# Mutating a nanobody against a Sulfolobaceae RNA-binding protein

Our target is an RNA-binding protein from Sulfolobaceae: MSLRTKGIDAYGHMGWFTVHCRICNRSLRIGIDVVYKCPKCEKKYNAYFCEADKRTLKGKCPYCGSDLVPVI

Our starting nanobody, numbered straight along its chain, is: QVQLVESGGGLVQAGGSLRLSCAASGSVSSIVLIGWYRQAPGKERELVAAIRAIDGTEYYADSVKGRFTISRDNAKNTVYLQMNSLKPEDTAVYYCAALSYDSPYNYWGQGTQVTVSS

Modelled complex:
């Protein structure tokens, strides 16, 4: 298994990237770990969330209140 | 620019209670979410409880529901965590942390140790 990039699959076509959970700062690997985002706040606040914190937040973005959606 | 200072940690017998305080200063009006996190040795950091600033919505991890209560005193810019019915598995360093509108990064306190002996 190698790197991946730009949310592309796990087999290392160009590499990959890691985001951090906005709540607990856990490293999340796009395409490997379960990751959620706020579609409205993603770019401005790096609004990515791990599954556990998404559950604790009742699936809502703490910034804007929008539903958190999975990152595919 | 938010500074967070925790207090109230300590050693307590199982079944006991502690109250943690988190004093916020600086750009406190920009806080989105403020709350408590904990990390036990060898474990991932866990969100325990938080308050959403704009509407006061309270969030609790399942492991603490019914035992812990978060509250705030806006006049003092202070958030409290009342911890009741403490168990040895609650032993951890407890951190106050905040998300802010003015930064993509969290603000963190220095942490306060809570130790629950059996």
């Amino acid at each position: 298994m190698s790197l991946r990039t730009k949310g592309i699959d796990a087999y290392g076509h160009m590499g990959w990237f890691t985001v951090h959970c906005r709540i607990c700062n856990r490293s999340l690997r796009i395409g490997i770990d379960v990751v959620y985002k706020c579609p409205k706040c993603e770019k401005k606040y790096n609004a990515y969330f791990c599954e556990a914190d998404k559950r604790t937040l009742k699936g809502k973005c703490p910034y804007c209140g929008s539903d958190l959606v999975p990152v595919i | 620019q938010v500074q967070l200072v925790e207090s109230g940690g300590g050693l307590v017998q199982a079944g006991g209670s502690l109250r943690l305080s988190c004093a916020a200063s600086g750009s406190v009006s920009s806080i989105v979410l403020i709350g408590w996190y904990r990390q036990a040795p060898g474990k991932e950091r866990e969100l325990v409880a938080a308050i959403r600033a704009i509407d006061g919505t309270e969030y609790y991890a399942d492991s603490v529901k019914g035992r812990f209560t978060i509250s705030r005193d806006n006049a003092k810019n202070t958030v409290y965590l009342q911890m009741n019915s403490l168990k040895p598995e609650d032993t951890a360093v407890y951190y106050c942390a905040a998300l802010s509108y003015d930064s993509p990064y969290n603000y963190w306190g220095q942490g306060t140790q809570v130790t629950v002996s059996s």

Every structure and binding effect described here comes from prediction, and none from measurement.

## E58D

We begin with E58D in CDR2, which is predicted to be harmless, though no gain. The nanobody's Glu58 only grazes the target's Lys58, and the shorter aspartate does the same. With the charge preserved and so little contact at stake, there seems little to change. We keep the starting design.

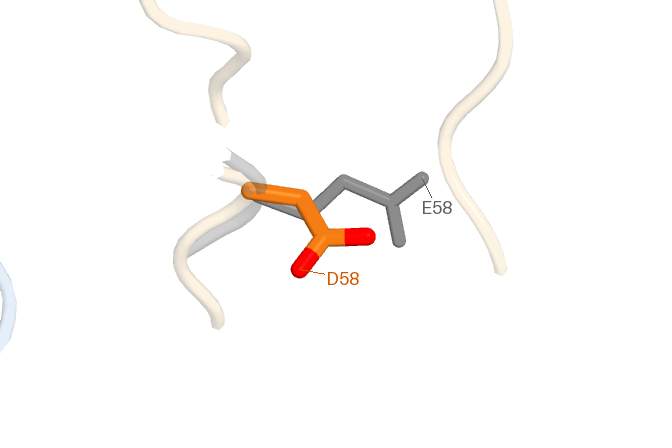
E58D has no target residue near enough to draw; in the close-ups, old side chains are gray, new ones orange and target residues blue. Only one of the repeated predictions is pictured each time, with dashes for its possible hydrogen bonds; the text goes by what most predictions agree on, which may be fewer bonds.

## V32Y/R52V/Y59G

The predicted effect of V32Y/R52V/Y59G is strongly negative. In the starting nanobody, Val32 of CDR1 rests against the target's Pro62 and Tyr63. In CDR2, Arg52 leans on that proline and hydrogen-bonds to its backbone, while Tyr59 covers target residues Thr56, Leu57 and Lys58. The mutant cannot be placed reliably on the target. With three contact sites altered together, we cannot assign the blame.

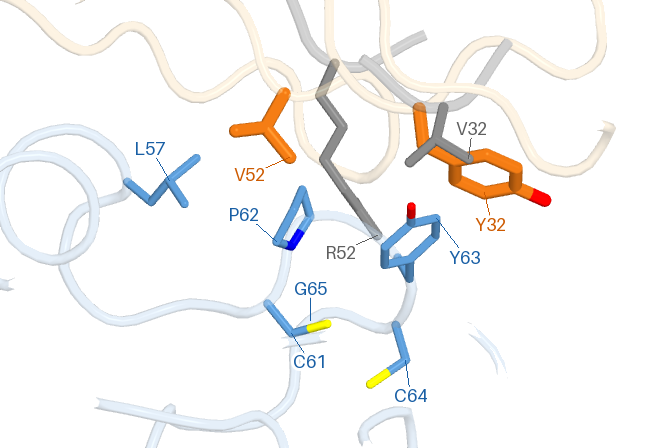
R52V and V32Y are shown with target residues including Leu57, Pro62 and Tyr63.

## E58Y/Y101Q

E58Y/Y101Q is inferior by the score to the starting design. The new Tyr58 still only skims the target's Lys58. In CDR3, Tyr101 lies against the target's Tyr63, and glutamine gives up that contact while making a backbone hydrogen bond to the target's Tyr45. Losing the ring-to-ring contact is the likelier cost, although neither mutation is tested alone.

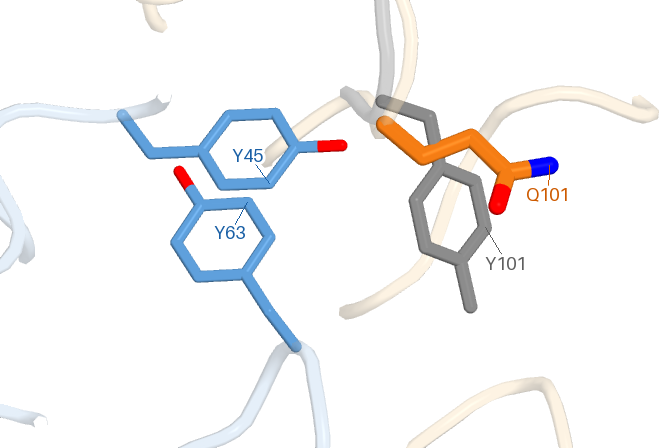
Y101Q is shown with the target's Tyr45 and Tyr63.

## L99Q

L99Q, in CDR3, is computed to be highly unfavorable. The nanobody's Leu99 nestles among the target's Arg22, Ile23 and Tyr63, and with glutamine there, no dependable binding geometry emerges. The two side chains are similar in size, so we can infer that a polar amide is poorly suited to this largely nonpolar spot.

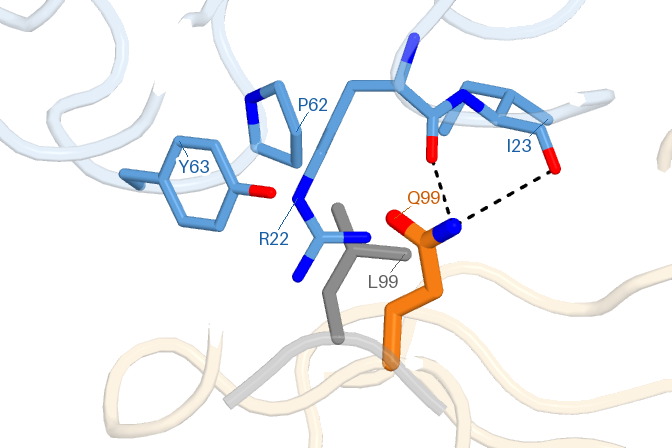
L99Q is shown with the target's Arg22, Ile23, Pro62 and Tyr63.

## R52K

R52K is predicted to be very harmful. The nanobody's Arg52 offers both a surface against the target's Pro62 and a hydrogen bond to its backbone, whereas the lysine mutant has no trustworthy placement. Notice that the positive charge is retained. What matters is probably arginine's reach and its flat guanidinium group, with several hydrogen-bond donors.

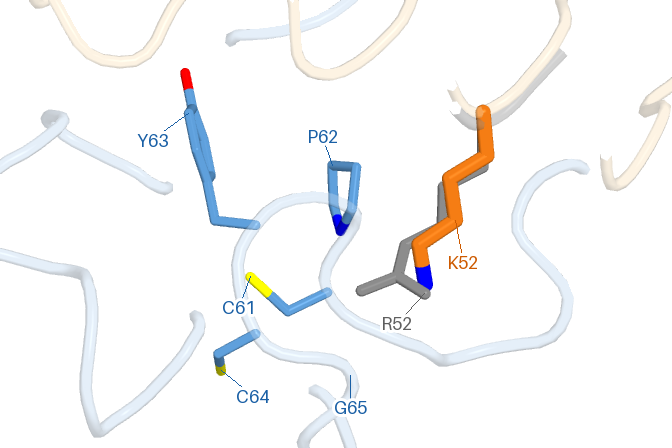
R52K is shown beside the target stretch from Cys61 to Gly65.

## E58L/Y59K

By the score, E58L/Y59K is far inferior to the starting design, and its position on the target is uncertain. The nanobody's Glu58 has little contact to lose, but Tyr59 spans the target's Thr56, Leu57 and Lys58. Replacing that ring with a positive charge near a target lysine is a plausible cause, though the leucine may contribute.

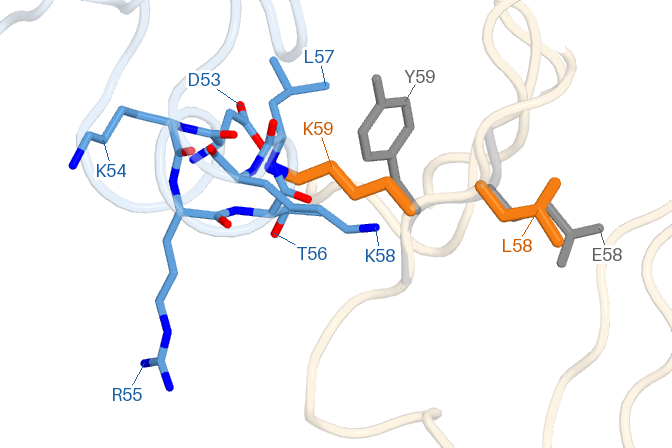
Y59K and E58L, laid onto the earlier design's pose, are shown with target residues Asp53 through Lys58.

## S103T/N106T

For S103T/N106T, in CDR3, the predicted effect is positive. The nanobody's Ser103 has a backbone hydrogen bond to the target's Arg22, while Thr103 merely brushes the target's Tyr45. Asn106 bonds to Arg22 and to the backbones of both Arg22 and Ile23 on the target, and Thr106 keeps only the Arg22 bonds.

So the contacts do not explain the gain. The branched threonines might steady the loop, but that is conjecture. We carry both forward in the best design so far.

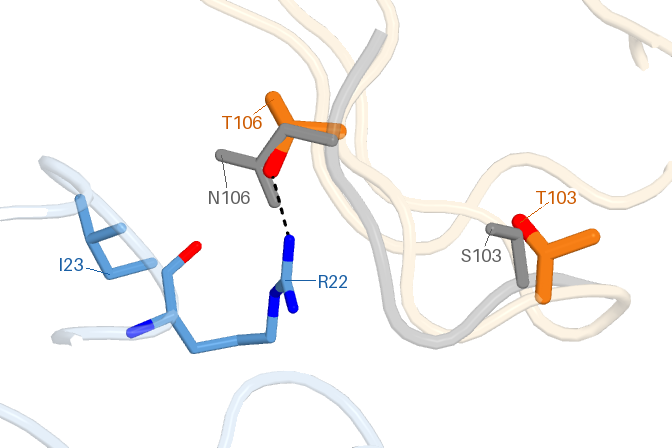
N106T and S103T are shown with the target's Arg22 and Ile23.

## Y105D

Y105D is computed to be favorable against that double mutant. The nanobody's Tyr105 hardly reaches the target's Arg22, whereas Asp105 makes a backbone hydrogen bond to it. A negative charge near arginine may also help, although no salt bridge appears.

Elsewhere, the nanobody's Tyr59 settles against the target's Lys58, its Leu47 leaves the target's Thr56, and its Thr106 loses the bond to the Arg22 backbone. Asp105 joins the best design so far.

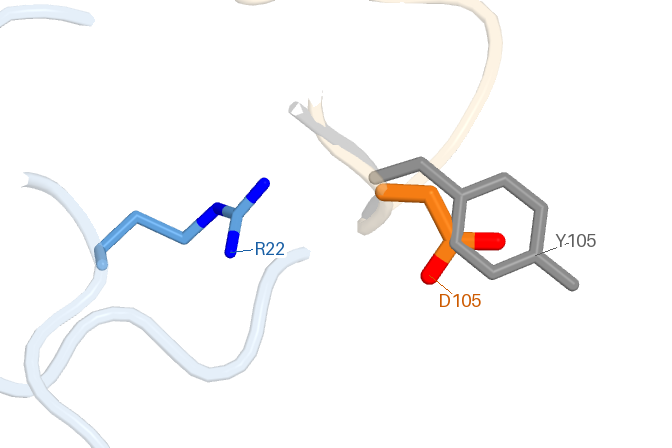
Y105D is shown with the target's Arg22.

## I54F

I54F, in CDR2, has a strongly negative predicted effect. Neither isoleucine nor phenylalanine holds a lasting contact with the target here, yet the nearby Arg52 loses its hydrogen bond to the backbone of the target's Pro62. The larger ring may disturb the loop that presents the arginine, so the damage could be indirect.

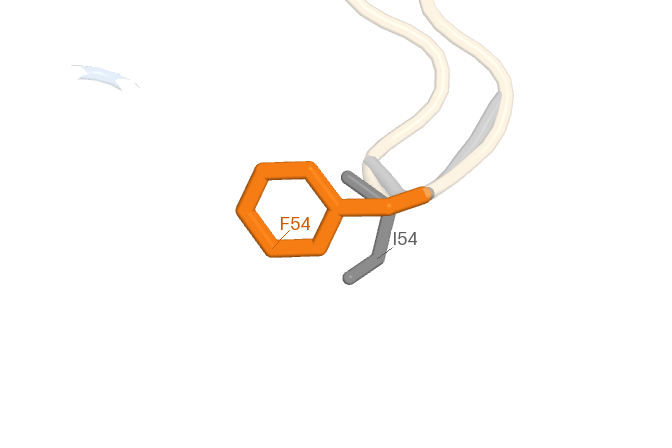
I54F is shown with no target residue close enough to draw.

## L99V/S100G

L99V/S100G is predicted to be very harmful. In the best design so far, Leu99 touches the target's Arg22 and Tyr63, while the shorter valine touches Arg22 and Ile23. The nanobody's Ser100 only grazes the target's Tyr45 and Tyr63, but glycine makes backbone hydrogen bonds to Arg22 and Tyr63.

Other contacts shift too. The nanobody's Leu33 and Tyr37 gain some, while its Leu47 leaves the target's Ile23, its Asp62 loses a salt bridge to the target's Arg55, and its Tyr101 loses a backbone bond to Tyr45. The new hydrogen bonds apparently cannot pay for this rearrangement.

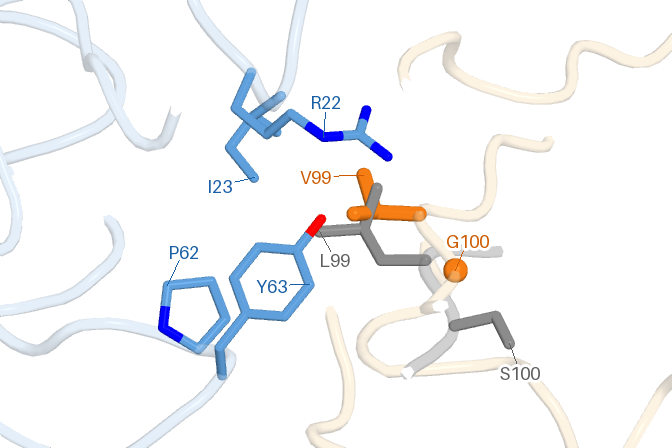
L99V and S100G are shown with the target's Arg22, Ile23, Pro62 and Tyr63.

## V32P

V32P is computed to be highly unfavorable. The nanobody's Val32 touches the target's Pro62 and Tyr63, and proline keeps only Tyr63. The nanobody's Leu47 and Leu99 pick up the target's Thr56 and Pro62, respectively, but its Asp62 loses the salt bridge to Arg55 and its Asp105 the backbone bond to Arg22. In this setting, the rigid proline may shift how the whole nanobody sits.

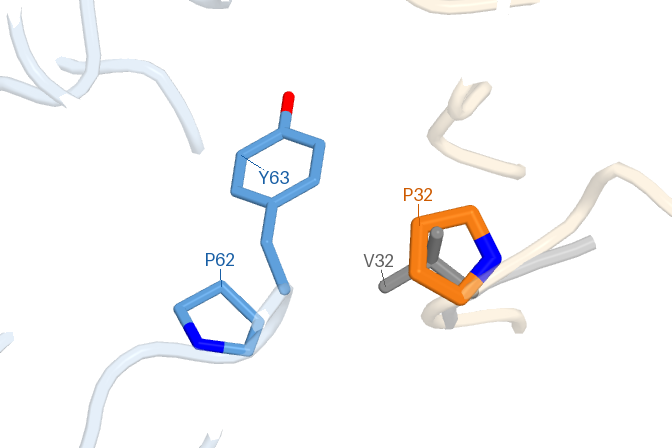
V32P is shown with the target's Pro62 and Tyr63.

## V32P/A53M/Y59L

V32P/A53M/Y59L is superior by the score to the best design so far. The nanobody's Pro32 again touches only the target's Tyr63, and Met53, like the alanine before it, makes no persistent contact. Leu59 gives up the target's Thr56 but keeps Leu57 and Lys58, whose nonpolar carbons suit a leucine.

The nanobody's Arg52 now hydrogen-bonds to the backbone of the target's Leu57 instead of Pro62, and also lies along Lys60. Its Ile54 reaches the target's Cys64, while its Leu99 leaves Arg22.

Remember that proline alone is predicted to be harmful. One or both CDR2 mutations must change the balance, perhaps by reseating that loop. All three go forward.

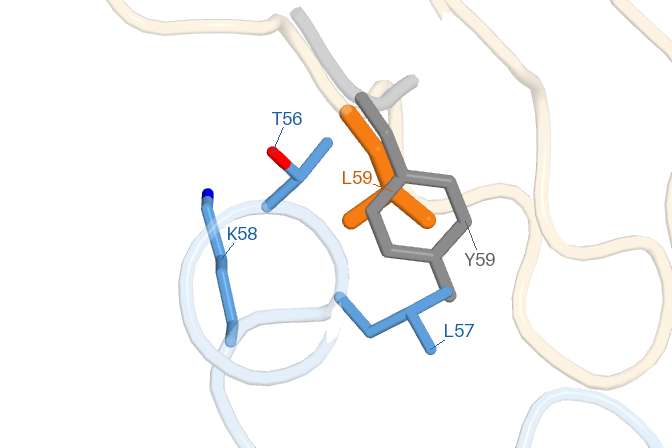
Y59L is shown with the target's Thr56, Leu57 and Lys58.

## D105E

With D105E, the predicted effect is essentially neutral. Glutamate makes the same backbone hydrogen bond to the target's Arg22 as aspartate does. Since the charge is also unchanged, the extra length appears not to matter. We stay with Asp105.

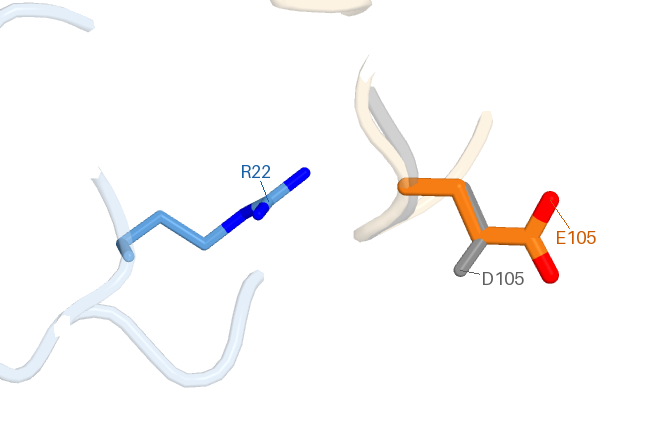
D105E is shown with the target's Arg22.

## L33F/S100R

L33F/S100R is computed to be unfavorable. Leu33, in CDR1, sits against the target's Leu57 and Pro62, and phenylalanine keeps both while adding Ile23. Arg100 skims the target's Tyr45 and Tyr63 just as serine does, and the nanobody's Leu47 regains the target's Thr56. These contacts do not account for the setback. Crowding by the ring or an ill-placed positive charge could be responsible.

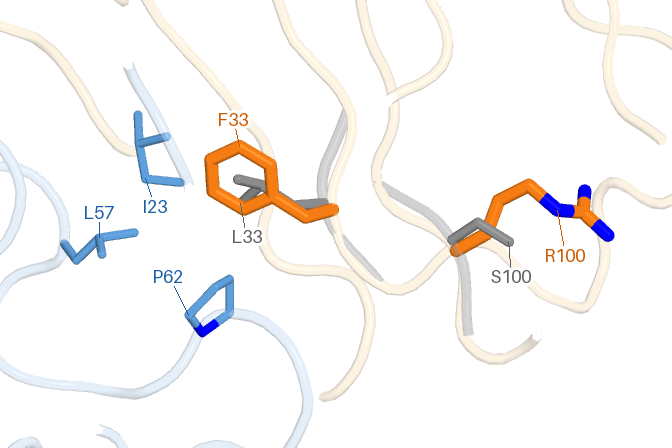
L33F and S100R are shown with the target's Ile23, Leu57 and Pro62.

## T57Y/L59S/T106Q

T57Y/L59S/T106Q is far inferior by the score. Beforehand, the nanobody's Thr57 just brushes the target's Lys58, its Leu59 rests on the target's Leu57 and Lys58, and its Thr106 hydrogen-bonds to Arg22. Afterward, we have no reliable complex to inspect. A small polar serine would cover the target's leucine poorly, but the other two mutations could matter as well.

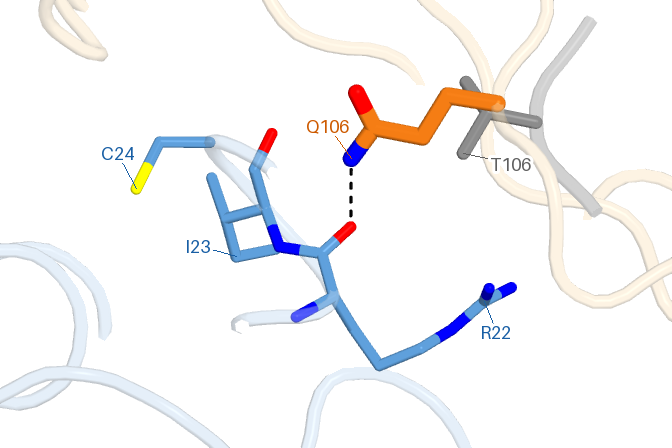
T106Q is shown with the target's Arg22, Ile23 and Cys24.

## L33V/L59P

The predicted effect of L33V/L59P is strongly negative, and the mutant finds no convincing way to sit on the target. Both nanobody leucines touch the target's Leu57, with Leu33 also reaching Pro62 and Leu59 reaching Lys58. Shortening both probably uncovers that patch, and proline may also distort the nanobody's backbone.

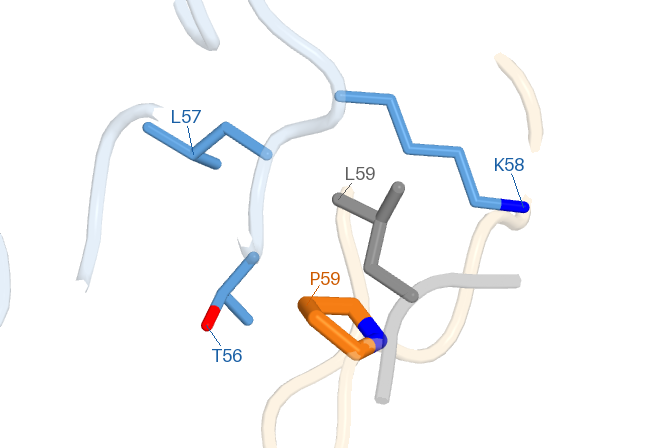
L59P is shown with the target's Thr56, Leu57 and Lys58.

## R52L/L59Y

R52L/L59Y is predicted to be very harmful. At nanobody position 52, leucine keeps the target's Pro62 but loses arginine's contact with Lys60 and its hydrogen bond to the Leu57 backbone. The restored Tyr59 touches the target's Thr56 and Leu57, leaving Lys58. The nanobody's Ile54 lets go of Cys64, although its Glu44 gains a salt bridge to the target's Arg26 and its Leu47 meets Thr56.

Tyrosine is tolerated at position 59 in earlier designs, so suspicion falls mainly on losing the arginine, in keeping with R52K.

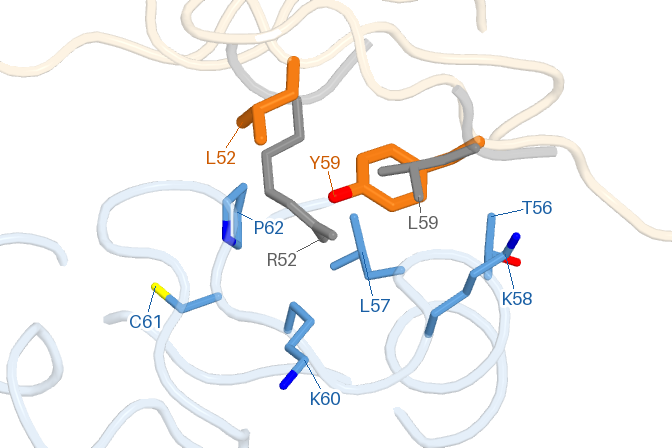
R52L and L59Y are shown with target residues including Thr56, Leu57, Lys58, Lys60 and Pro62.

## T57N/L99I/Y101H

T57N/L99I/Y101H is computed to be highly unfavorable. Asn57 drops threonine's faint contact with the target's Lys58, and Ile99 touches the target's Pro62 and Tyr63 as leucine does. The nanobody's Tyr101 lies against the target's Tyr45 and Tyr63, with a backbone-mediated hydrogen bond to each. Histidine keeps the Tyr45 bond and adds another, but loses the packing against Tyr45 and the bond to the Tyr63 backbone.

Gains by the nanobody's Glu44, Leu47 and Thr106 do not compensate. The smaller ring may be the cost, or isoleucine's different branching.

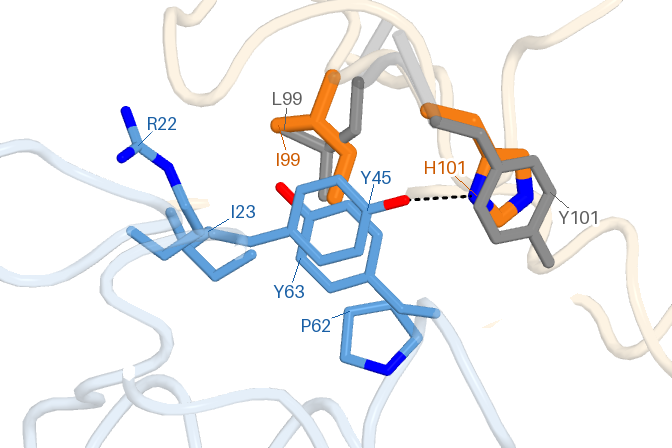
L99I and Y101H are shown with the target's Arg22, Ile23, Tyr45, Pro62 and Tyr63.

## P32Y

By the score, P32Y is far inferior to the best design so far. The nanobody's Pro32 fits against the target's Tyr63, while the tyrosine mutant cannot be positioned with any certainty. Valine and proline, both compact, are each accommodated here in some setting, so the ring is probably too bulky.

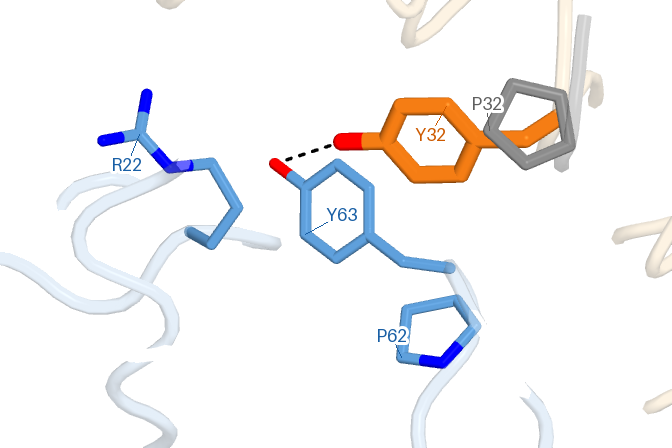
P32Y is shown with the target's Arg22, Pro62 and Tyr63.

## What this target wants from a binder

The best design overall carries V32P/A53M/Y59L/S103T/Y105D/N106T. It is far superior by the score to the starting nanobody, and its interface is predicted with confidence.

Its sequence is: QVQLVESGGGLVQAGGSLRLSCAASGSVSSIPLIGWYRQAPGKERELVAAIRMIDGTELYADSVKGRFTISRDNAKNTVYLQMNSLKPEDTAVYYCAALSYDTPDTYWGQGTQVTVSS

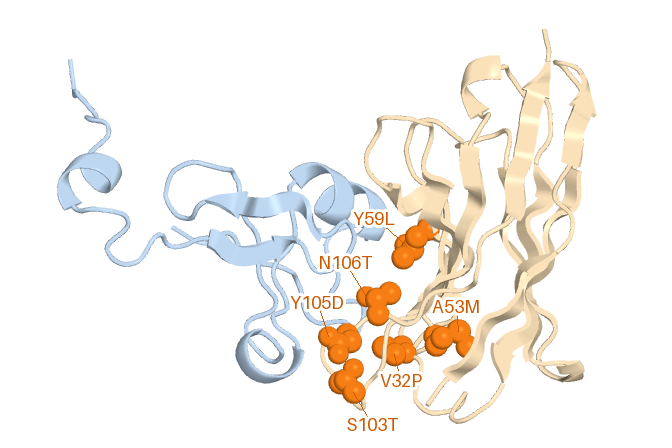
The whole final complex is shown with the target pale blue, the nanobody pale orange and the side chains that differ from the start as orange spheres.

The predictions favor a close, largely nonpolar fit around the target's Pro62 and Tyr63. That means a compact residue at nanobody position 32, leucines at 33 and 99, and tyrosine at 101, which also reaches the target's Tyr45. Along the target's Leu57 to Pro62, they favor arginine at nanobody position 52 and a substantial hydrophobic side chain at 59, with Ile54 retained beside the target's Cys64.

The target's Arg22 is best met with hydrogen bonds, from the backbones of Pro104 and an acidic residue at 105, and from Thr106. Next to it, the target's Ile23 is held by the framework's Tyr37 and Leu47.

The single mutants argue against a large ring at nanobody position 32 or 54, glutamine at 99, and even lysine in place of Arg52. The combined mutants suggest, less firmly, avoiding small or charged residues at 59 and replacements for Tyr101. Pro32 is favored only in company with the CDR2 mutations, so a substitution needs judging in its setting, and added contacts alone do not guarantee better predicted binding.